# Shaping a minibinder against a HepT family RNase toxin

The target is a HepT family RNase toxin from a type VII toxin-antitoxin system of Gammaproteobacteria, possibly one domain of the full protein.

Target sequence: MILAEKLESLRKCVRRLEEKRAASIAELRADQDRQDILTLNLTRAVQLCVDMATHMLTTTEEPAPATMGEAFDGLAHLGLIDSTLQTQLKAAVGFRNVAIHNYQ

Starting design, a 76-residue minibinder: NKKDAILKYIFNFKSKKIKGIESSEDGSYIVAVRPPIDDEELIDALVKVAELVDNGASKEEIEKAQDKVFELIEKQ

The two are predicted to dock like this:
């Protein structure tokens, strides 16, 4: 139930990202509203992935993650994601932090 | 300059499924935003930022790590 609601929210974020995806970097640079929508939905999608991973871990014997990265470490330990995806998800958290700190 | 690097990263985002958390035909998606070229150095720099923030590193350490990310994006 909670996981299904987060998944639906994530799907909406991904759909929004695809709808607003710019055809060129020049188009993106020129359109402040598109920049804001893409940034918001991308960072929200990353947070939703963390929330979903954290929720999945609560139904297991894995300890509650103390950090966003630990949520994905837990999923990888359970074999639910491979190490490549684990690293990419942690990199996505890194980008979210960069964006939030520098974009506003 | 920093904003432009963020926009270049956003322009090239990708998504990946999470195995085992979905029962629908669409599956579950995880967003892993990266350049279209597989760039291990950029990925490692982003992971470093995430780890520093997660571990409560100083503002100076985090900013230095973020500056490395910006440098790598601009080389793309």
């Amino acid at each position: 139930m909670i996981l299904a609601e987060k998944l639906e929210s994530l799907r909406k974020c991904v759909r929004r990202l695809e709808e607003k995806r710019a055809a060129s970097i020049a188009e993106l640079r020129a359109d402040q509203d598109r920049q804001d929508i893409l940034t918001l939905n991308l960072t929200r999608a990353v947070q939703l992935c963390v929330d979903m991973a954290t929720h999945m871990l609560t139904t297991t014997e894995e300890p509650a993650p103390a950090t966003m990265g630990e949520a994905f470490d837990g999923l990888a330990h359970l074999g639910l994601i491979d190490s490549t995806l684990q690293t990419q998800l942690k990199a996505a958290v890194g980008f979210r932090n960069v964006a939030i700190h520098n974009y506003q | 300059n920093k904003k432009d690097a963020i926009l270049k990263y956003i322009f090239n985002f990708k998504s990946k499924k999470i195995k085992g958390i979905e029962s629908s035909e669409d599956g579950s998606y995880i967003v892993a935003v990266r350049p279209p070229i597989d760039d291990e150095e950029l990925i490692d720099a982003l992971v470093k930022v995430a780890e520093l923030v997660d571990n409560g590193a100083s503002k100076e350490e985090i900013e230095k790590a973020q500056d490395k990310v910006f440098e790598l994006i601009e080389k793309q």

The binder's first helix lays I6, Y9 and I10 against target F95, with K3 hydrogen-bonding to target Q32 and Q35 and D4 forming a salt bridge with target R29. Its third helix follows the target from K90 to V98, while binder D54 reaches target T67 and G69. From the fourth helix, Q66 and F70 meet target V98 and N102.

All structures here are computed, as is every verdict on binding; nothing is measured. Each mutant is made in the binder and compared with the incumbent, the best design so far.

## 1. F to W at position 13

Following F to W at position 13, the binder is predicted to bind about as strongly as before. This loop residue keeps its packing on target L17, R21 and L42, adding contact with E18 and a backbone hydrogen bond to R21. The site appears to accept a larger ring without rewarding it, and the incumbent stays.

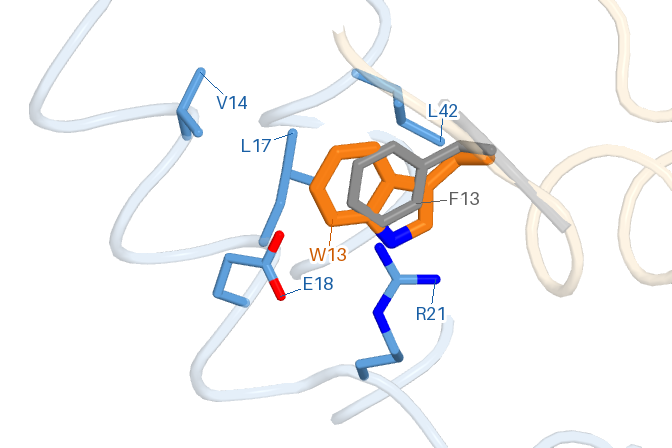
F to W at position 13 near target L17, E18, R21 and L42, with the old side chain gray, the new one orange and target residues blue. These views use one predicted model apiece and draw its polar contacts as dashes; the text goes by what most predictions agree on, which may be fewer bonds.

## 2. D to R at position 26, L to M at position 46

This double mutant's predicted binding is weaker than the incumbent's. Loop position 26 has no lasting target contact with either charge. In the third helix, L46 rests on target A91 and F95, whereas methionine keeps only A91. Branched leucine may fit better, though the mutations are not tested separately.

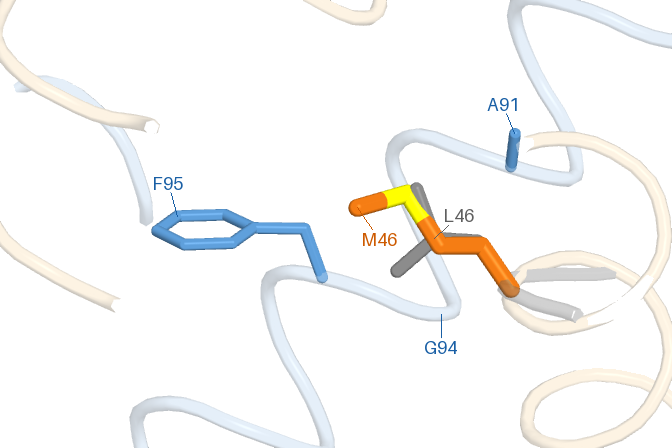
L to M at position 46, with target A91, G94 and F95.

## 3. K to I at position 3, E to L at position 51

If the binder undergoes these two mutations, its complex is expected to form far less readily. No reliable pose emerges. Isoleucine cannot supply the hydrogen bonds of K3 to target Q32 and Q35, while E51 only grazes target K90. Both mutations trade charge for a nonpolar group, and either could be responsible.

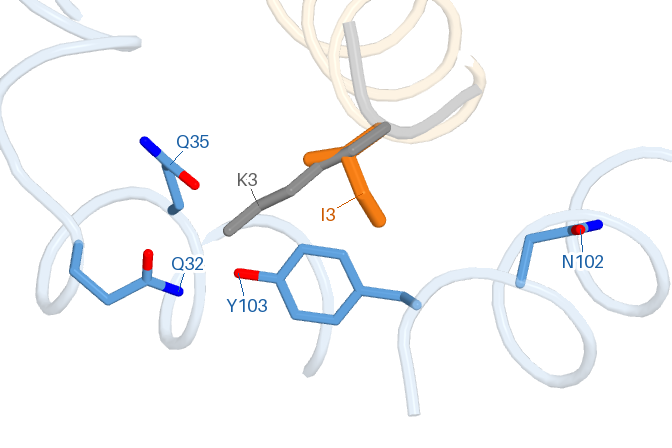
K to I at position 3, with target Q32, Q35, N102 and Y103.

## 4. I to F at position 6, K to Y at position 19

For this pair, the model expects binding to fall. I6 nestles among target F95, V98, N102 and Y103; phenylalanine exchanges V98 and N102 for T39 and A99. Loop position 19 remains marginal with either residue. The ring may sit awkwardly at position 6, but the pairing leaves this uncertain.

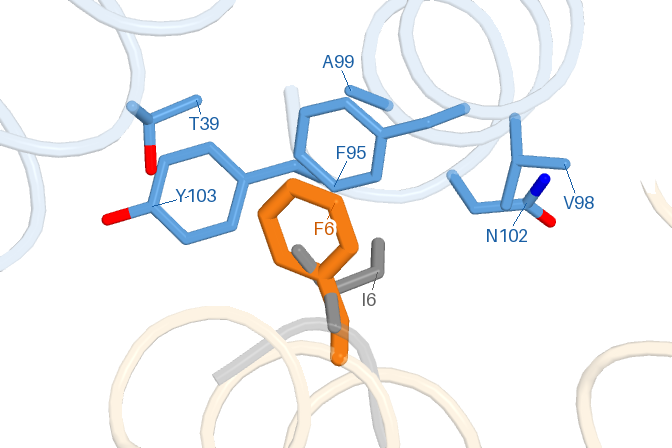
I to F at position 6, with target T39, F95, V98, A99, N102 and Y103.

## 5. F to Y at position 11

Here F to Y at position 11 keeps predicted binding about steady. At the end of the first helix, tyrosine still covers target S24 and I25 but loses A22, A23 and a backbone hydrogen bond to R21. Those contacts seem dispensable, and the incumbent retains phenylalanine.

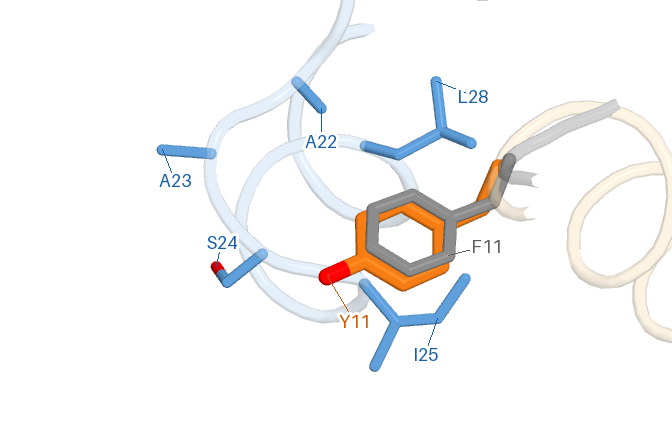
F to Y at position 11, with target A22, A23, S24 and I25.

## 6. K to I at position 2

Following K to I at position 2, the binder is predicted to bind more weakly. The mutant cannot be placed with confidence, although K2 merely brushes target N102. So faint a contact does not explain the loss; the exposed start of the helix may prefer a polar residue.

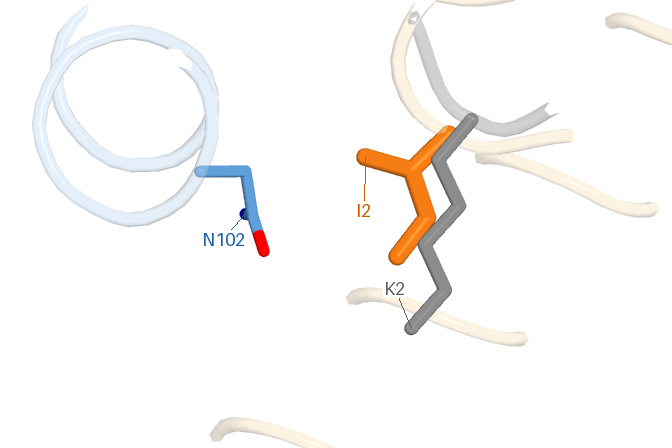
K to I at position 2, with target N102.

## 7. K to F at position 3, I to E at position 6

This mutant's computed binding is far weaker than the incumbent's. Again the pose is unresolved. Phenylalanine removes the hydrogen-bonding group at position 3, and glutamate puts a charge where I6 meets target F95 and V98. Burying charge is generally costly, but both mutations are plausible causes.

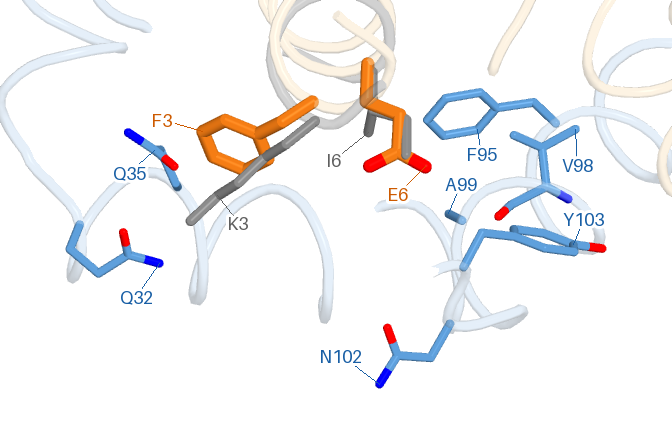
K to F at position 3 and I to E at position 6, with target Q32, Q35, F95, V98 and Y103.

## 8. I to K at position 10

If the binder undergoes I to K at position 10, its complex is expected to form less readily. I10 packs against target L38, T39, L42 and F95. Lysine replaces all this with a hydrogen bond to T39, and binder K3 loses its contacts too. A polar bond is apparently poor compensation in this largely hydrophobic pocket.

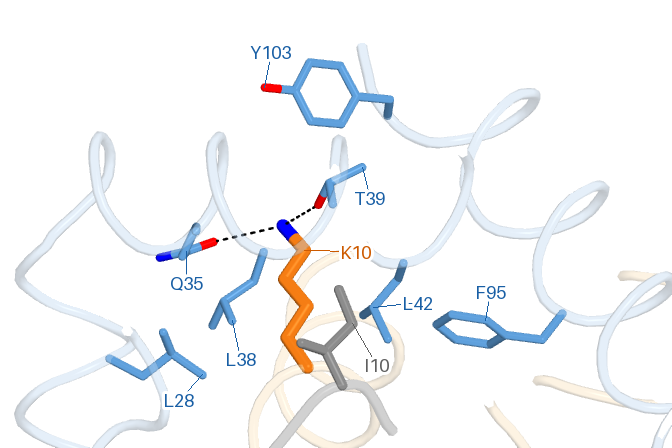
I to K at position 10, with target L38, T39, L42 and F95.

## 9. I to Y at position 21

For I to Y at position 21, the model expects binding to hold. Both side chains lean from their loop onto target M56, suggesting a contact that tolerates different shapes. The incumbent is unchanged.

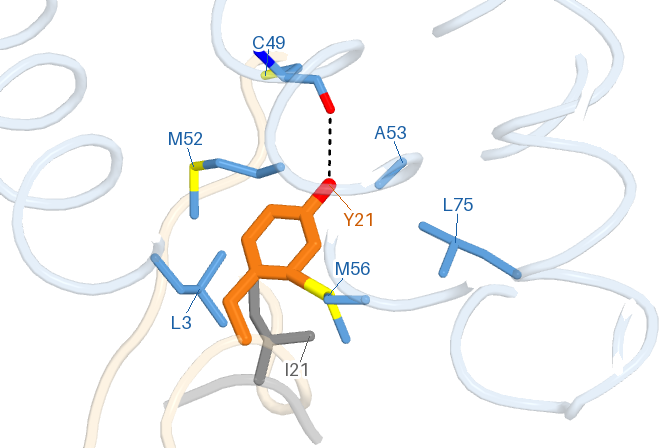
I to Y at position 21, with target C49, M52, A53 and M56.

## 10. Y to K at position 29

Here Y to K at position 29 leaves predicted binding much the same. Y29, in the second helix, only skims target L7 and L10, and lysine finds no stable partner. Little seems at stake in this pose, and tyrosine stays.

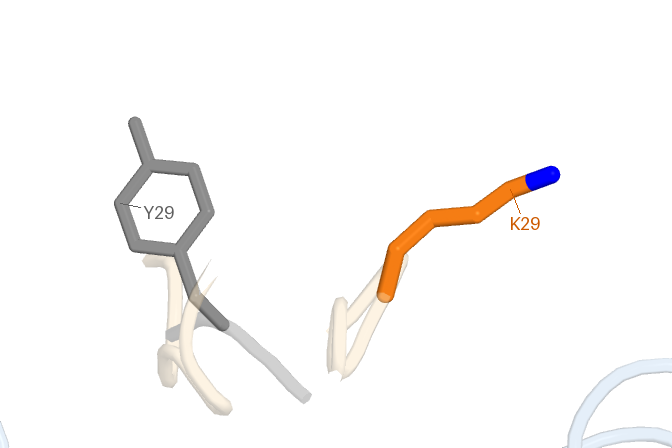
Y to K at position 29, with the old binder laid onto the new pose and no target residue near enough to draw.

## 11. K to N at position 3

Following K to N at position 3, the binder is predicted to bind more strongly. Asparagine gives up the hydrogen bonds to target Q32 and Q35, keeps Y103, and both touches Q104 and hydrogen-bonds to its backbone. The lysine's bonds are therefore replaceable. A short polar side chain seems to suit the end of the target chain, consistent with the setbacks of both mutants carrying a nonpolar residue here. This mutant becomes the incumbent.

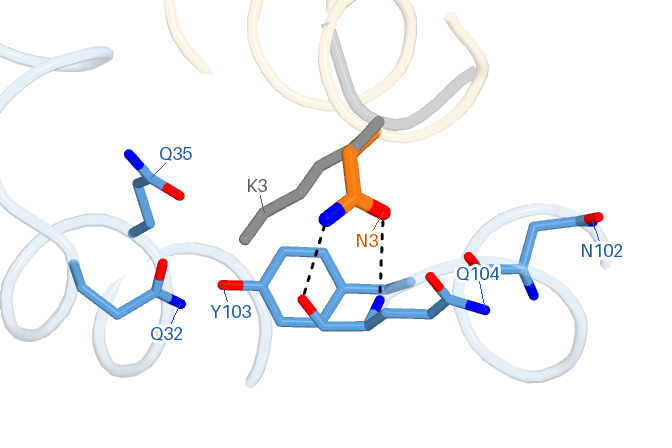
K to N at position 3, with target Q32, Q35, Y103 and Q104.

## 12. D to S at position 54

The serine mutant's predicted binding is far weaker than the incumbent's. D54 hydrogen-bonds to target T67 and the backbone of G69; serine only touches T67. Binder N3 also loses target Q104. The carboxylate probably anchors the third helix, with a reach and charge that serine lacks.

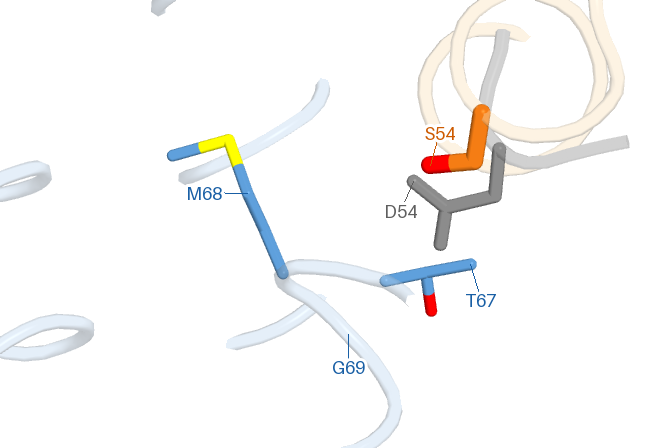
D to S at position 54, with target T67, M68 and G69.

## 13. K to A at position 17, S to R at position 23

If the binder undergoes both mutations, its complex is expected to form less readily. Neither loop position holds a persistent target contact before or after, so the contacts leave the decline unexplained. A change in loop shape is one possibility.

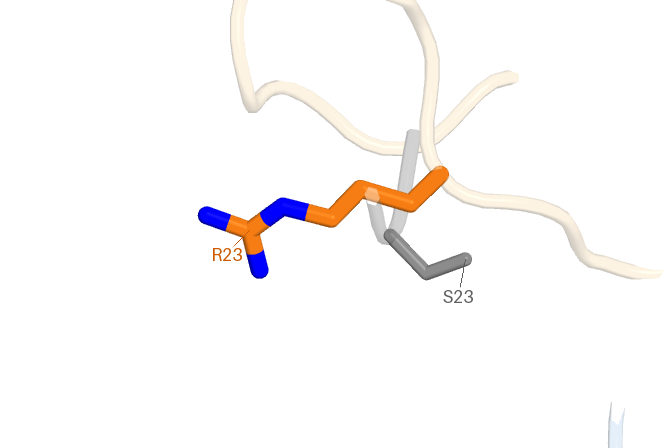
S to R at position 23, with the old binder laid onto the new pose and no target residue close enough to show.

## 14. I to V at position 6, E to D at position 51

For these two shortenings, the model expects binding to fall. Valine keeps target F95 but no longer reaches N102 or Y103, and binder N3 loses its bond to target Q104. Position 51 stays barely within reach of target K90. Underfilling at position 6 is a likely cause, though it is not isolated.

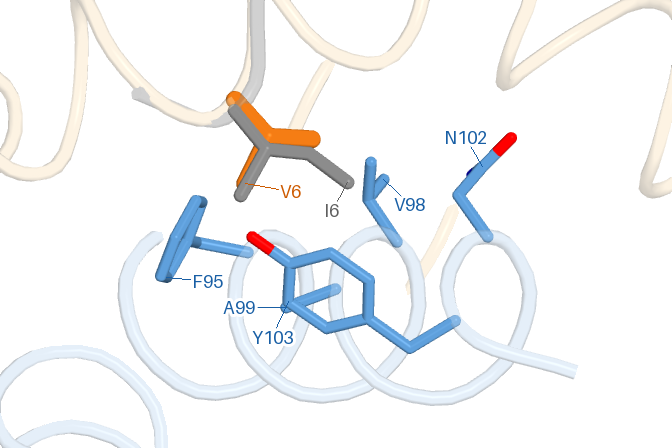
I to V at position 6, with target F95, N102 and Y103.

## 15. F to E at position 70

Here F to E at position 70 lowers predicted binding. The ring covers target V98 and N102, whereas glutamate only hydrogen-bonds to N102. Contacts with target Y103 and Q104 also loosen. As at position 10, nonpolar packing seems worth more than the bond replacing it.

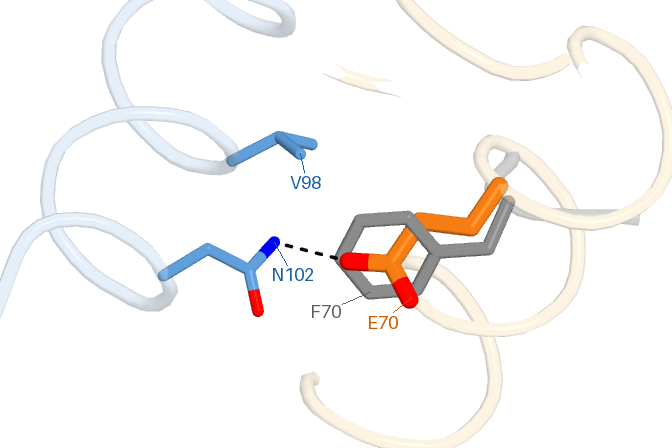
F to E at position 70, with target V98 and N102.

## 16. I to L at position 30, Q to E at position 66

Following these two mutations, the binder is predicted to bind far more strongly. In the second helix, position 30 shifts from target C49 to F72. E66 keeps the glutamine's packing on target V98 and hydrogen bond to N102, and now also touches and hydrogen-bonds to H101. A carboxylate suits those donors, and leucine may fit its hydrophobic surroundings better, but the credit cannot be divided. Both mutations enter the incumbent.

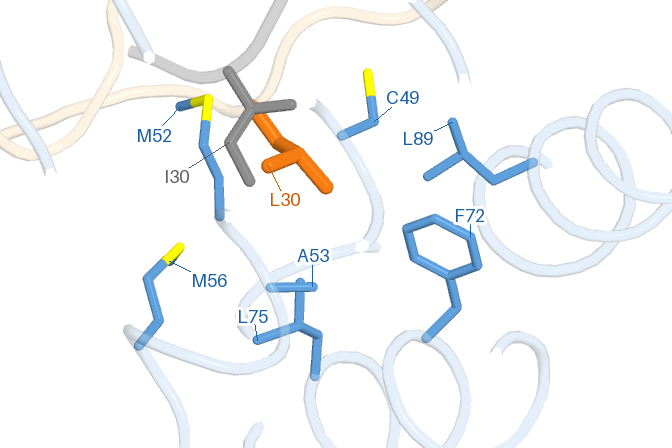
I to L at position 30, with target C49, F72 and L89.

## 17. F to Y at position 13

The tyrosine mutant's predicted binding is stronger than the incumbent's. Y13 keeps target L17 and L42 and the backbone hydrogen bond to R21, while no longer packing on R21; binder I6 gains target A99. The hydroxyl has no evident partner, so the contacts do not clearly explain why tyrosine helps when tryptophan, in an earlier background, does not. The mutation is kept.

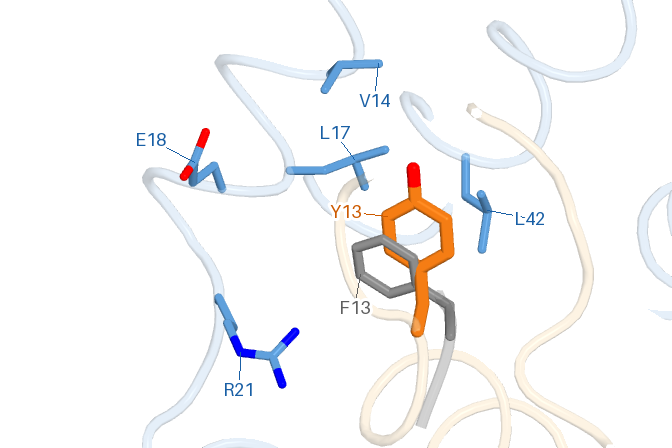
F to Y at position 13, with target L17, R21 and L42.

## The resulting design

The best design overall carries N3, Y13, L30 and E66. Its predicted binding is far stronger than that of the start, and its interface is modelled with confidence.

Final sequence: NKNDAILKYIFNYKSKKIKGIESSEDGSYLVAVRPPIDDEELIDALVKVAELVDNGASKEEIEKAEDKVFELIEKQ

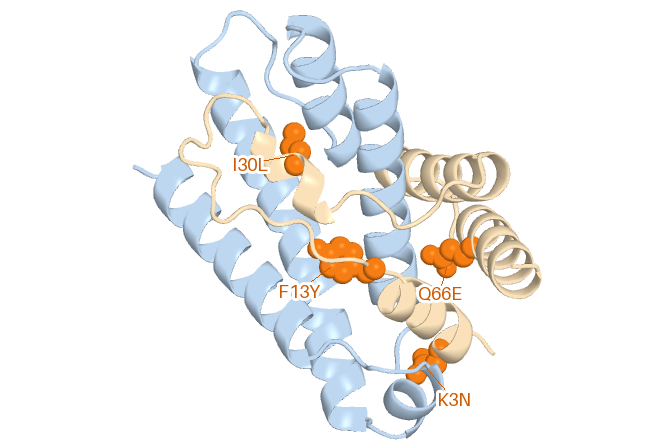
The whole final complex, with the target pale blue, the binder pale orange and side chains that differ from the start as orange spheres.

## What this target wants

The predictions favor a hydrophobic center: binder I6, I10 and L46 around target F95, and F70 over target V98. Position 13 takes an aromatic ring against target L17 and L42, with tyrosine preferred. Leucine at position 30, favored together with E66, settles against target C49 and L89 in the final model.

At the edges, the predictions favor well-placed polar groups: binder D54 at target T67 and G69, N3 at the backbone of target Q104, and E66 at target H101 and N102. Binder positions 11, 21 and 29 tolerate the substitutions tried.

The models argue against charge at positions 10 and 70, shortening D54 to serine, and isoleucine at position 2. On the weaker evidence of double mutants, they also discourage nonpolar residues at position 3 and changing the size or charge of I6.